Interviewer: The target is an ArsR family transcriptional regulator from unclassified Chloroflexota, with the sequence: MQVYKAQADLIKALAHPTRLQILEILAVEESCVCHLTAILSQRQPYVSQQLMTLRNAGLVLDRKDGVMVYYRLAAPCIATLITLTRQLVSEAEGSLAFPPVPRSPVSGCPCPKCQGVGCWN

The starting minibinder is: NEELDELLELMIEKGLEEDEILRDFVRDFYEEYSDYDDLEDKADSARFLYKDARRKGFDDFDDYMNQ

The two are predicted to dock like this:
Amino acid sequence: MQVYKAQADLIKALAHPTRLQILEILAVEESCVCHLTAILSQRQPYVSQQLMTLRNAGLVLDRKDGVMVYYRLAAPCIATLITLTRQLVSEAEGSLAFPPVPRSPVSGCPCPKCQGVGCWN
Amino acid sequence: NEELDELLELMIEKGLEEDEILRDFVRDFYEEYSDYDDLEDKADSARFLYKDARRKGFDDFDDYMNQ
Repeated sequence: MQVYKAQADLIKALAHPTRLQILEILAVEESCVCHLTAILSQRQPYVSQQLMTLRNAGLVLDRKDGVMVYYRLAAPCIATLITLTRQLVSEAEGSLAFPPVPRSPVSGCPCPKCQGVGCWN
Repeated sequence: NEELDELLELMIEKGLEEDEILRDFVRDFYEEYSDYDDLEDKADSARFLYKDARRKGFDDFDDYMNQ
């Protein structure tokens, strides 16, 4: 019983369009909040809250690098899970296509990866 | 709006004090995010954002979100 409750709670954390998009982006490369907000065209406090929900569910991890906080998937199997859910949607809705995930640099993103700042020294 | 009223009731049940600041904040949140989540997710997001906004000295949703 308790293991199925834990599984259901994990699935509930996935069941959100913005959180699924965040996980898809992180499956490509780790990202800071500013990078995610630029890709998602969302307000930063909202993205930060969604990241907190994912972190509390054990789906993402964070690390600090100076003043920047970078997020990544907690385990590779999370990317596999997201891929499988996309495949199910594509099979059921043959006309739907998932957009490609942008890679750094992303236009309008102030993060060091997109601006080329921080790591060259 | 029936879902907005349920959202506000949920936030009050979770311990937030009902006042005009809360009601206006939640209404503005709901108008922007009504199409994304189920009610429980909306309540969790709205409560988190409201508490963070008030801690940082914001009363207005758009002022807070434009940080």

Designer: Every structure and binding effect discussed here is predicted by computation, not measured in a laboratory.

Interviewer: Would a binder carrying p.Leu49Tyr outcompete the starting design, our first template?

Designer: No, it is predicted to lose by a wide margin. Leu49, in the binder's third helix, rests against the target's Pro45 and Tyr46. With tyrosine there, no reliable bound arrangement emerges. A larger, polar-tipped ring may not fit where leucine does.

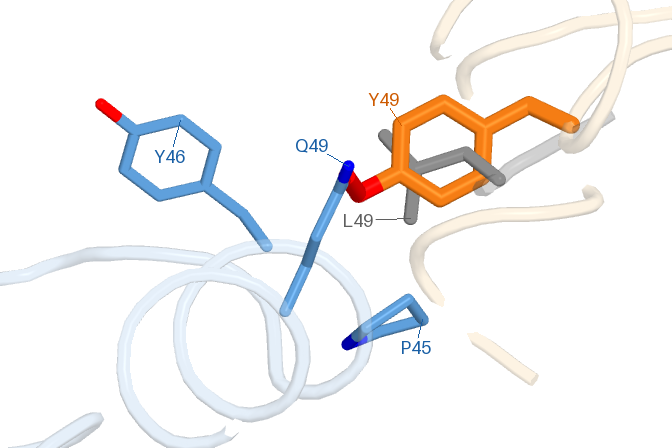
The p.Leu49Tyr site, with the old side chain in gray, the new one in orange, and target residues Pro45, Tyr46 and Gln49 in blue. Dashes in these pictures mark polar contacts in a single prediction; the description keeps to bonds found in a majority of the models.

Interviewer: Where does a mutant with p.Tyr33Thr, p.Ser45Ala and p.Phe48Leu land relative to the template?

Designer: Below it in predicted binding. In the template, Tyr33 on helix 2 hydrogen-bonds to target Gln42 and lies against target Tyr46. On helix 3, Ser45 hydrogen-bonds to target Gln49 and Gln50, while Phe48 covers target Gln49 and Met52. All three side chains shrink, and the mutant's placement becomes uncertain. The blame cannot be divided among them.

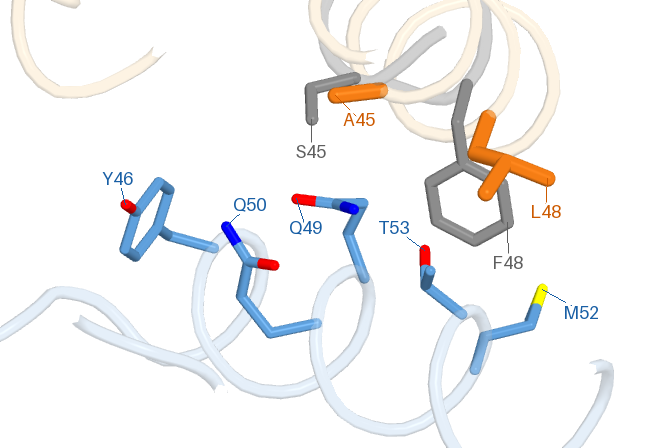
Changes p.Phe48Leu and p.Ser45Ala, with target Tyr46, Gln49, Gln50 and Met52.

Interviewer: If p.Glu32Trp went into the binder, would the complex be more or less stable?

Designer: Less stable, by prediction. Glu32 on helix 2 forms a salt bridge with target Arg43. Tryptophan brings bulk but no charge to pair with arginine, which may be why the mutant has no convincing docked position.

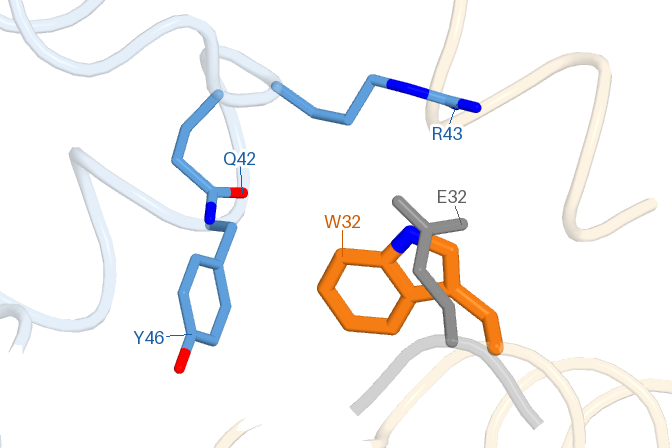
The p.Glu32Trp change beside target Gln42, Arg43 and Tyr46.

Interviewer: Does combining p.Tyr36Glu, p.Ser45Thr and p.Ala53Met enhance binding?

Designer: Yes, predicted binding improves, and this mutant becomes the template. The binder's loop residue Tyr36 only grazes target His16, Pro17 and Gln42, whereas glutamate hydrogen-bonds to target Thr18. On helix 3, Thr45 keeps serine's hydrogen bond to target Gln50, drops the one to Gln49, and adds packing against target Tyr46, plausibly through its extra methyl group. Position 53 on that helix makes no lasting target contact as either residue. No single change can take the credit.

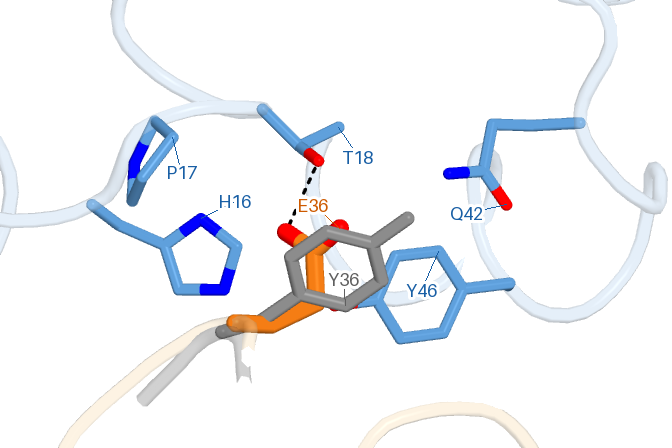
The p.Tyr36Glu change with target His16, Pro17, Thr18, Gln42 and Tyr46.

Interviewer: True or false: p.Asp37Phe would impair recognition of the target?

Designer: True, recognition is expected to suffer. Asp37 in the binder's loop lies against target His16 and hydrogen-bonds to it, while phenylalanine finds no steady partner. Binder Glu36 picks up contacts with target His16 and Tyr46, but binder Phe29 loses its packing on Tyr46. The loop may accommodate a large ring poorly here.

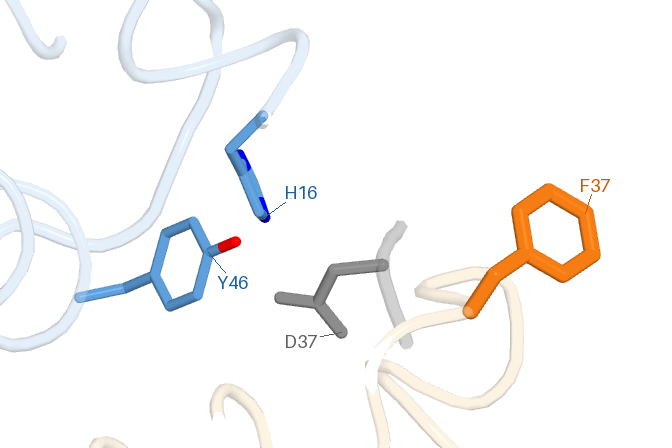
The p.Asp37Phe change with target His16 and Tyr46.

Interviewer: Rank p.Asp62Leu against the template: which binds more strongly?

Designer: The template, as modelled. Asp62 on helix 4 forms a salt bridge with target Arg43, which leucine hardly brushes. Binder Phe29 also comes off target Tyr46. Since leucine resembles aspartate in shape, the missing charge is the likely cost.

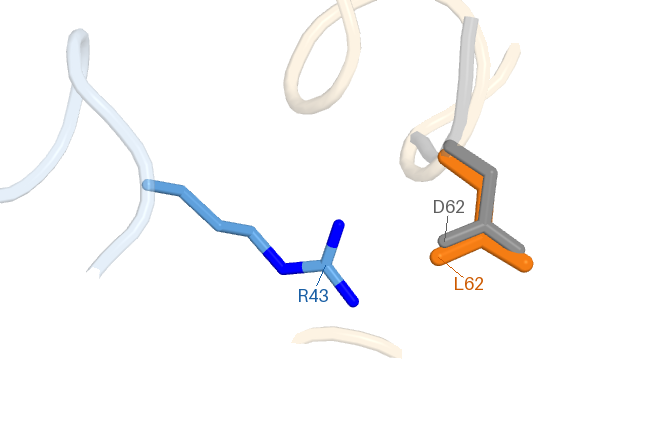
The p.Asp62Leu change beside target Arg43.

Interviewer: Would the p.Tyr64Phe mutant outcompete the template?

Designer: Plausibly not; their predicted binding is evenly matched, so the template stays. Either ring on helix 4 sits against target Pro45, suggesting that the hydroxyl matters little. Binder Tyr33 loses its hydrogen bond to target Gln42 without an evident penalty.

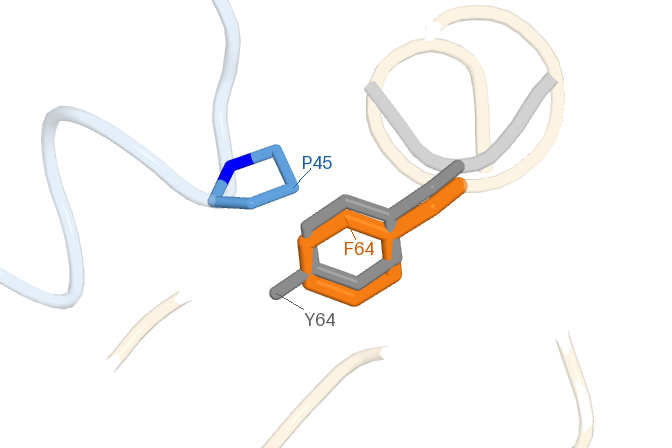
The p.Tyr64Phe change beside target Pro45.

Interviewer: Where do p.Glu32Asn, p.Tyr33Phe and p.Asp37Asn together land?

Designer: Far below the template in computed binding. Asn32 gives up glutamate's packing and salt bridge with target Arg43, and Asn37 lets go of target His16. Phe33 still meets target Tyr46 but cannot hydrogen-bond to target Gln42. Elsewhere, binder Phe29 leaves target Tyr46, and binder Asp62 loses its bridge to Arg43. Lost charge pairing around that arginine is a plausible cause, though the changes are not separated.

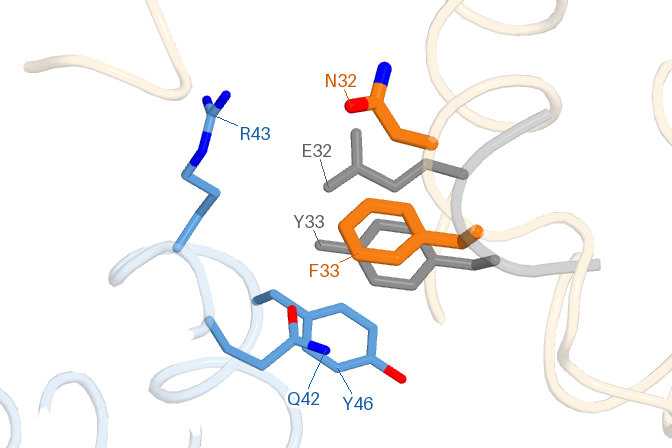
Changes p.Tyr33Phe and p.Glu32Asn, with target Gln42, Arg43 and Tyr46.

Interviewer: With p.Tyr33Asp, p.Phe48Trp and p.Phe61Trp, would the complex be more or less stable?

Designer: Much less stable, the prediction says. In the template, Tyr33 engages target Gln42 and Tyr46, Phe48 leans on target Gln49, and Phe61 on helix 4 just skims target Arg43. The mutant cannot be placed dependably, so its contacts are unknown. Removing one ring may leave a gap, and enlarging the others may cause crowding.

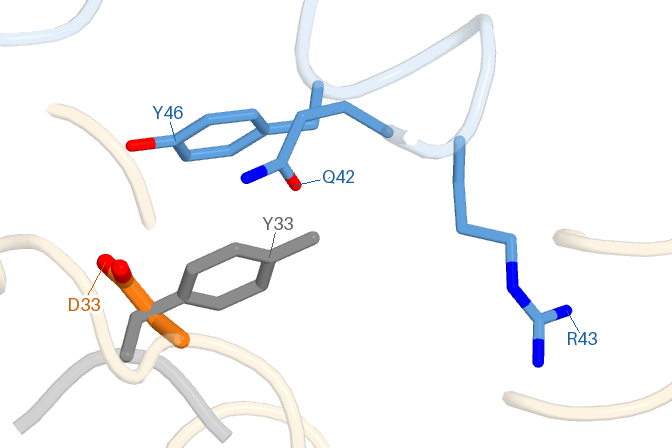
The p.Tyr33Asp change with target Gln42, Arg43 and Tyr46.

Interviewer: Does p.Glu36Met enhance binding?

Designer: No, it reduces predicted binding. The loop's hydrogen bond to target Thr18 disappears, and methionine makes only glancing contact with target Pro17, Thr18, Gln42 and Tyr46. This isolated change suggests that the site prefers a carboxylate to a nonpolar chain of similar reach.

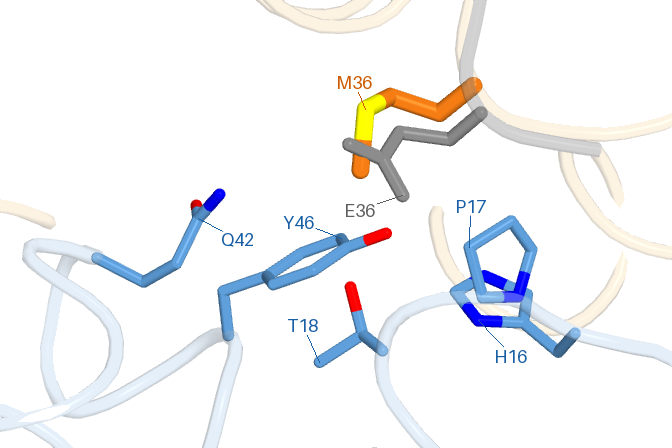
The p.Glu36Met change with target His16, Pro17, Thr18, Gln42 and Tyr46.

Interviewer: Is it true or false that p.Asp62Ile would impair recognition?

Designer: True, modelled recognition is poorer. Like leucine, isoleucine replaces the helix 4 salt bridge to target Arg43 with a faint touch. Binder Glu36 gains a hydrogen bond to target Tyr46, but binder Phe29 again slips off that ring. Both results suggest that a hydrophobic group is a poor substitute for this acid.

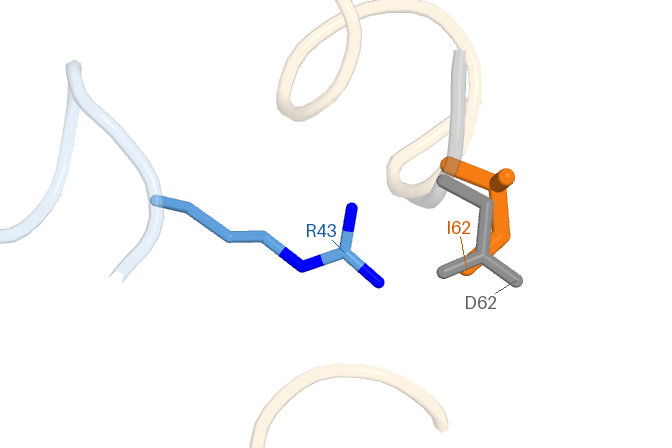
The p.Asp62Ile change beside target Arg43.

Interviewer: Which binds more strongly, p.Asp37Gly or the template?

Designer: The mutant is predicted to be far stronger, and it becomes the template. Glycine surrenders aspartate's hydrogen bond and packing with target His16, and only brushes His16 and Pro17. Its binder neighbour Glu36, however, now lies against His16 and hydrogen-bonds to target Tyr46. Glu36 gains similar contacts with p.Asp37Phe, so those alone cannot explain the result. Glycine also preserves binder Phe29's packing on Tyr46, and its flexible backbone may let the loop settle without strain.

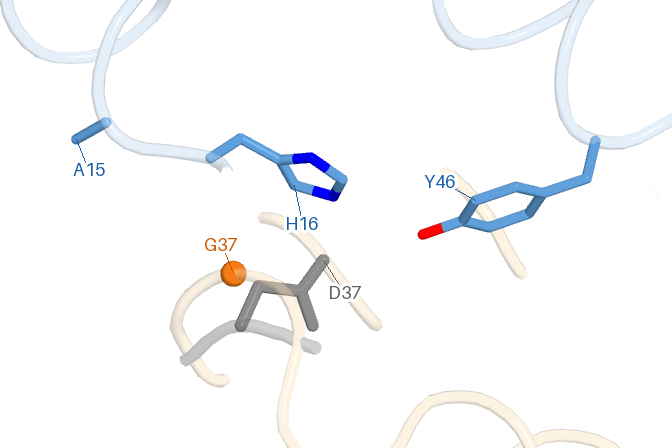
The p.Asp37Gly change with target Ala15, His16 and Tyr46.

Interviewer: Would a mutant with p.Asp41Glu, p.Phe48Tyr and p.Asp62Glu outcompete this template?

Designer: No, it is expected to lose. On helix 3, Glu41 keeps aspartate's salt bridge to target Arg19 and adds packing on target His16, while Tyr48 still rests on target Gln49. Glu62 retains the bridge to target Arg43. The contacts do not explain the decline.

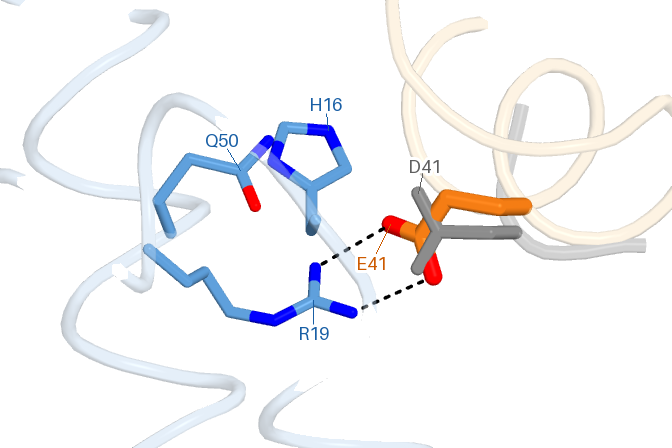
The p.Asp41Glu change with target His16, Arg19 and Gln50.

Interviewer: Where does the combination of p.Glu36Tyr, p.Gly37Tyr and p.Thr45Ser land?

Designer: Below the template in predicted affinity. Tyr36 stays against target His16 but hydrogen-bonds to target Gln50 instead of Thr18 and Tyr46, and Tyr37 settles on target Pro17. Ser45 trades threonine's packing on target Tyr46 and Gln49 for a hydrogen bond to Gln49. Binder Asp35, Phe48 and Met65 gain packing on target Pro17, Met52 and Tyr46, respectively, while binder Phe29 loses target Tyr46 and binder Tyr33 loses target Gln42. The new contacts apparently do not repay those displaced.

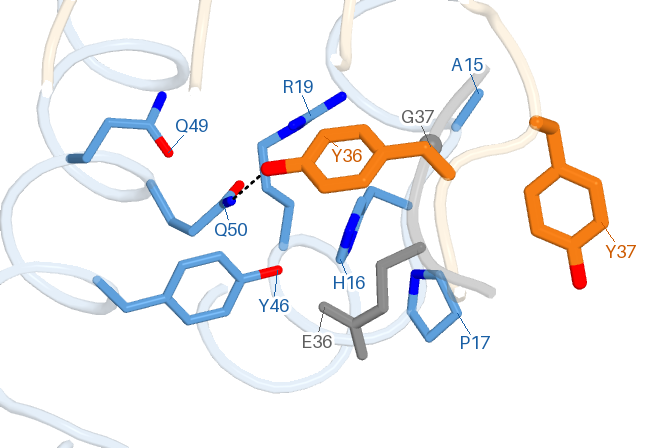
Changes p.Glu36Tyr and p.Gly37Tyr, with target His16, Pro17, Tyr46 and Gln50.

Interviewer: If p.Tyr64Phe went into the present template, would the complex be more or less stable?

Designer: About equally stable, as computed, and the change is not kept. The helix 4 ring again covers target Pro45 with or without its hydroxyl. Binder Met65 gains packing on target Tyr46, to no clear advantage.

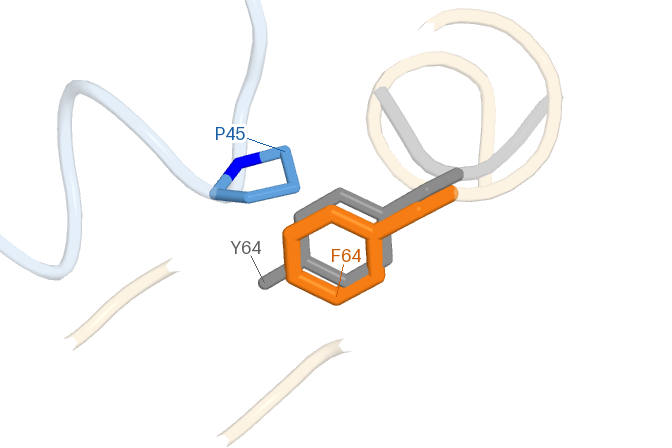
The p.Tyr64Phe change with target Pro45.

Interviewer: Do p.Phe29Tyr, p.Glu36Gln and p.Asp41Glu together enhance binding?

Designer: No, modelled binding falls. Tyr29 on helix 2 meets target Tyr46 as phenylalanine does. Gln36 keeps the contacts with target His16 and Thr18, adds packing on Pro17 and a hydrogen bond to Thr18's backbone, but loses the bond to Tyr46. Glu41 again holds target Arg19 and reaches His16. The loop's lost charge could matter, as could the longer acid at 41, but neither is isolated.

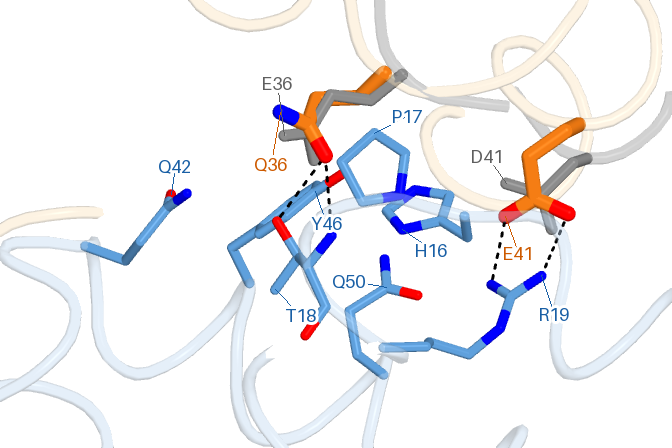
Changes p.Glu36Gln and p.Asp41Glu, with target His16, Pro17, Thr18, Arg19 and Tyr46.

Interviewer: True or false: combining p.Glu36His, p.Asp41Asn and p.Asp62Trp would impair recognition?

Designer: True, and the predicted loss is large. The binder gives up acids that engage target His16, Thr18 and Tyr46 from the loop, Arg19 from helix 3, and Arg43 from helix 4. No trustworthy complex emerges. Stripping so much negative charge opposite an arginine-bearing surface is a likely reason.

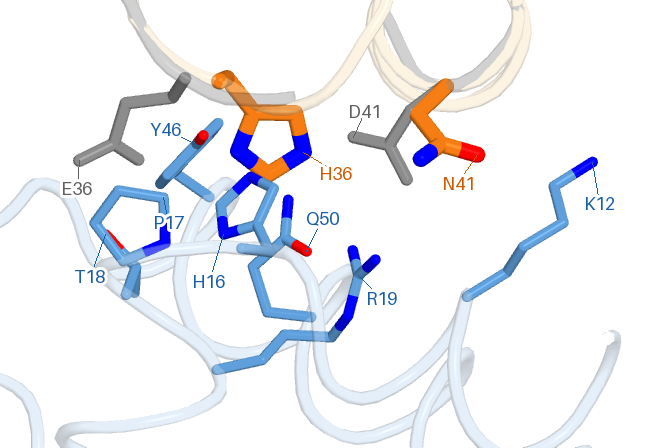
Changes p.Glu36His and p.Asp41Asn, laid onto the template's pose, with target His16, Thr18, Arg19 and Tyr46.

Interviewer: Rank p.Thr45Asp against the template: which binds more strongly?

Designer: The template, by a wide predicted margin. Threonine on helix 3 nestles against target Tyr46 and Gln49, whereas aspartate hydrogen-bonds to target Gln49 and Gln50. Binder Glu32 and Asp41 also gain packing on target Arg43 and His16, respectively. Those gains may not cover the lost threonine packing and the cost of drawing a charge out of water to face neutral partners.

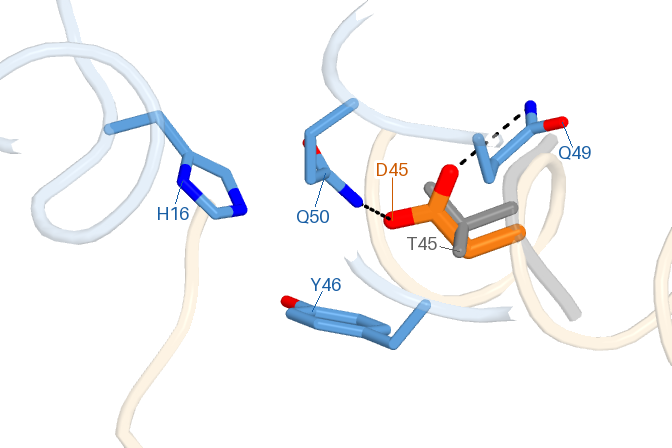
The p.Thr45Asp change with target His16, Tyr46, Gln49 and Gln50.

Interviewer: Which design is best overall?

Designer: The one carrying p.Tyr36Glu, p.Asp37Gly, p.Ser45Thr and p.Ala53Met. It is predicted to bind far better than the start, with a confidently modelled interface. Its sequence is: NEELDELLELMIEKGLEEDEILRDFVRDFYEEYSDEGDLEDKADTARFLYKDMRRKGFDDFDDYMNQ

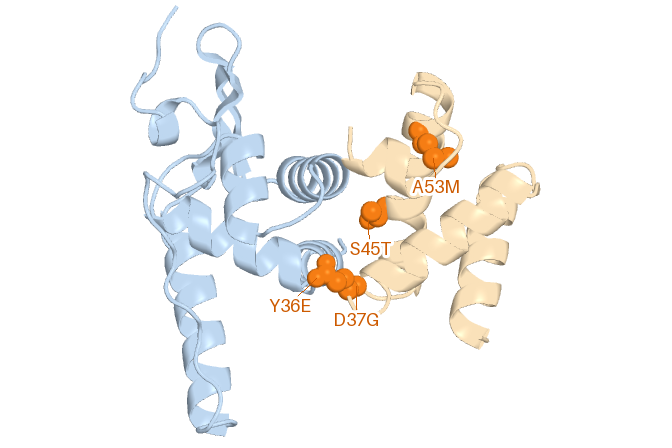
The whole final complex, with the target in pale blue, the binder in pale orange, and side chains that differ from the start as orange spheres.

Interviewer: What does this target want from a binder?

Designer: The predictions favor acids facing its arginines: binder Glu32 and Asp62 at target Arg43, and binder Asp41 at target Arg19. In the binder's loop, they favor glutamate at 36, reaching target His16, Thr18 and Tyr46, beside glycine at 37.

They also favor close packing around target Pro45, Tyr46 and Gln49. Binder Leu49, Tyr64 and Met65 cover the proline, Phe29, Tyr33 and Thr45 meet the tyrosine, and Thr45 and Phe48 meet the glutamine. Phenylalanine serves about as well at 64. Binder Tyr33 and Asn66 add hydrogen bonds to target Gln42 and Arg43, respectively.

On the binder, the predictions argue against hydrophobic replacements for the acids at 32, 36 and 62, a large ring at 37, aspartate at 45 and tyrosine at 49. Lengthening Asp41 also looks unhelpful, though that change only appears alongside others.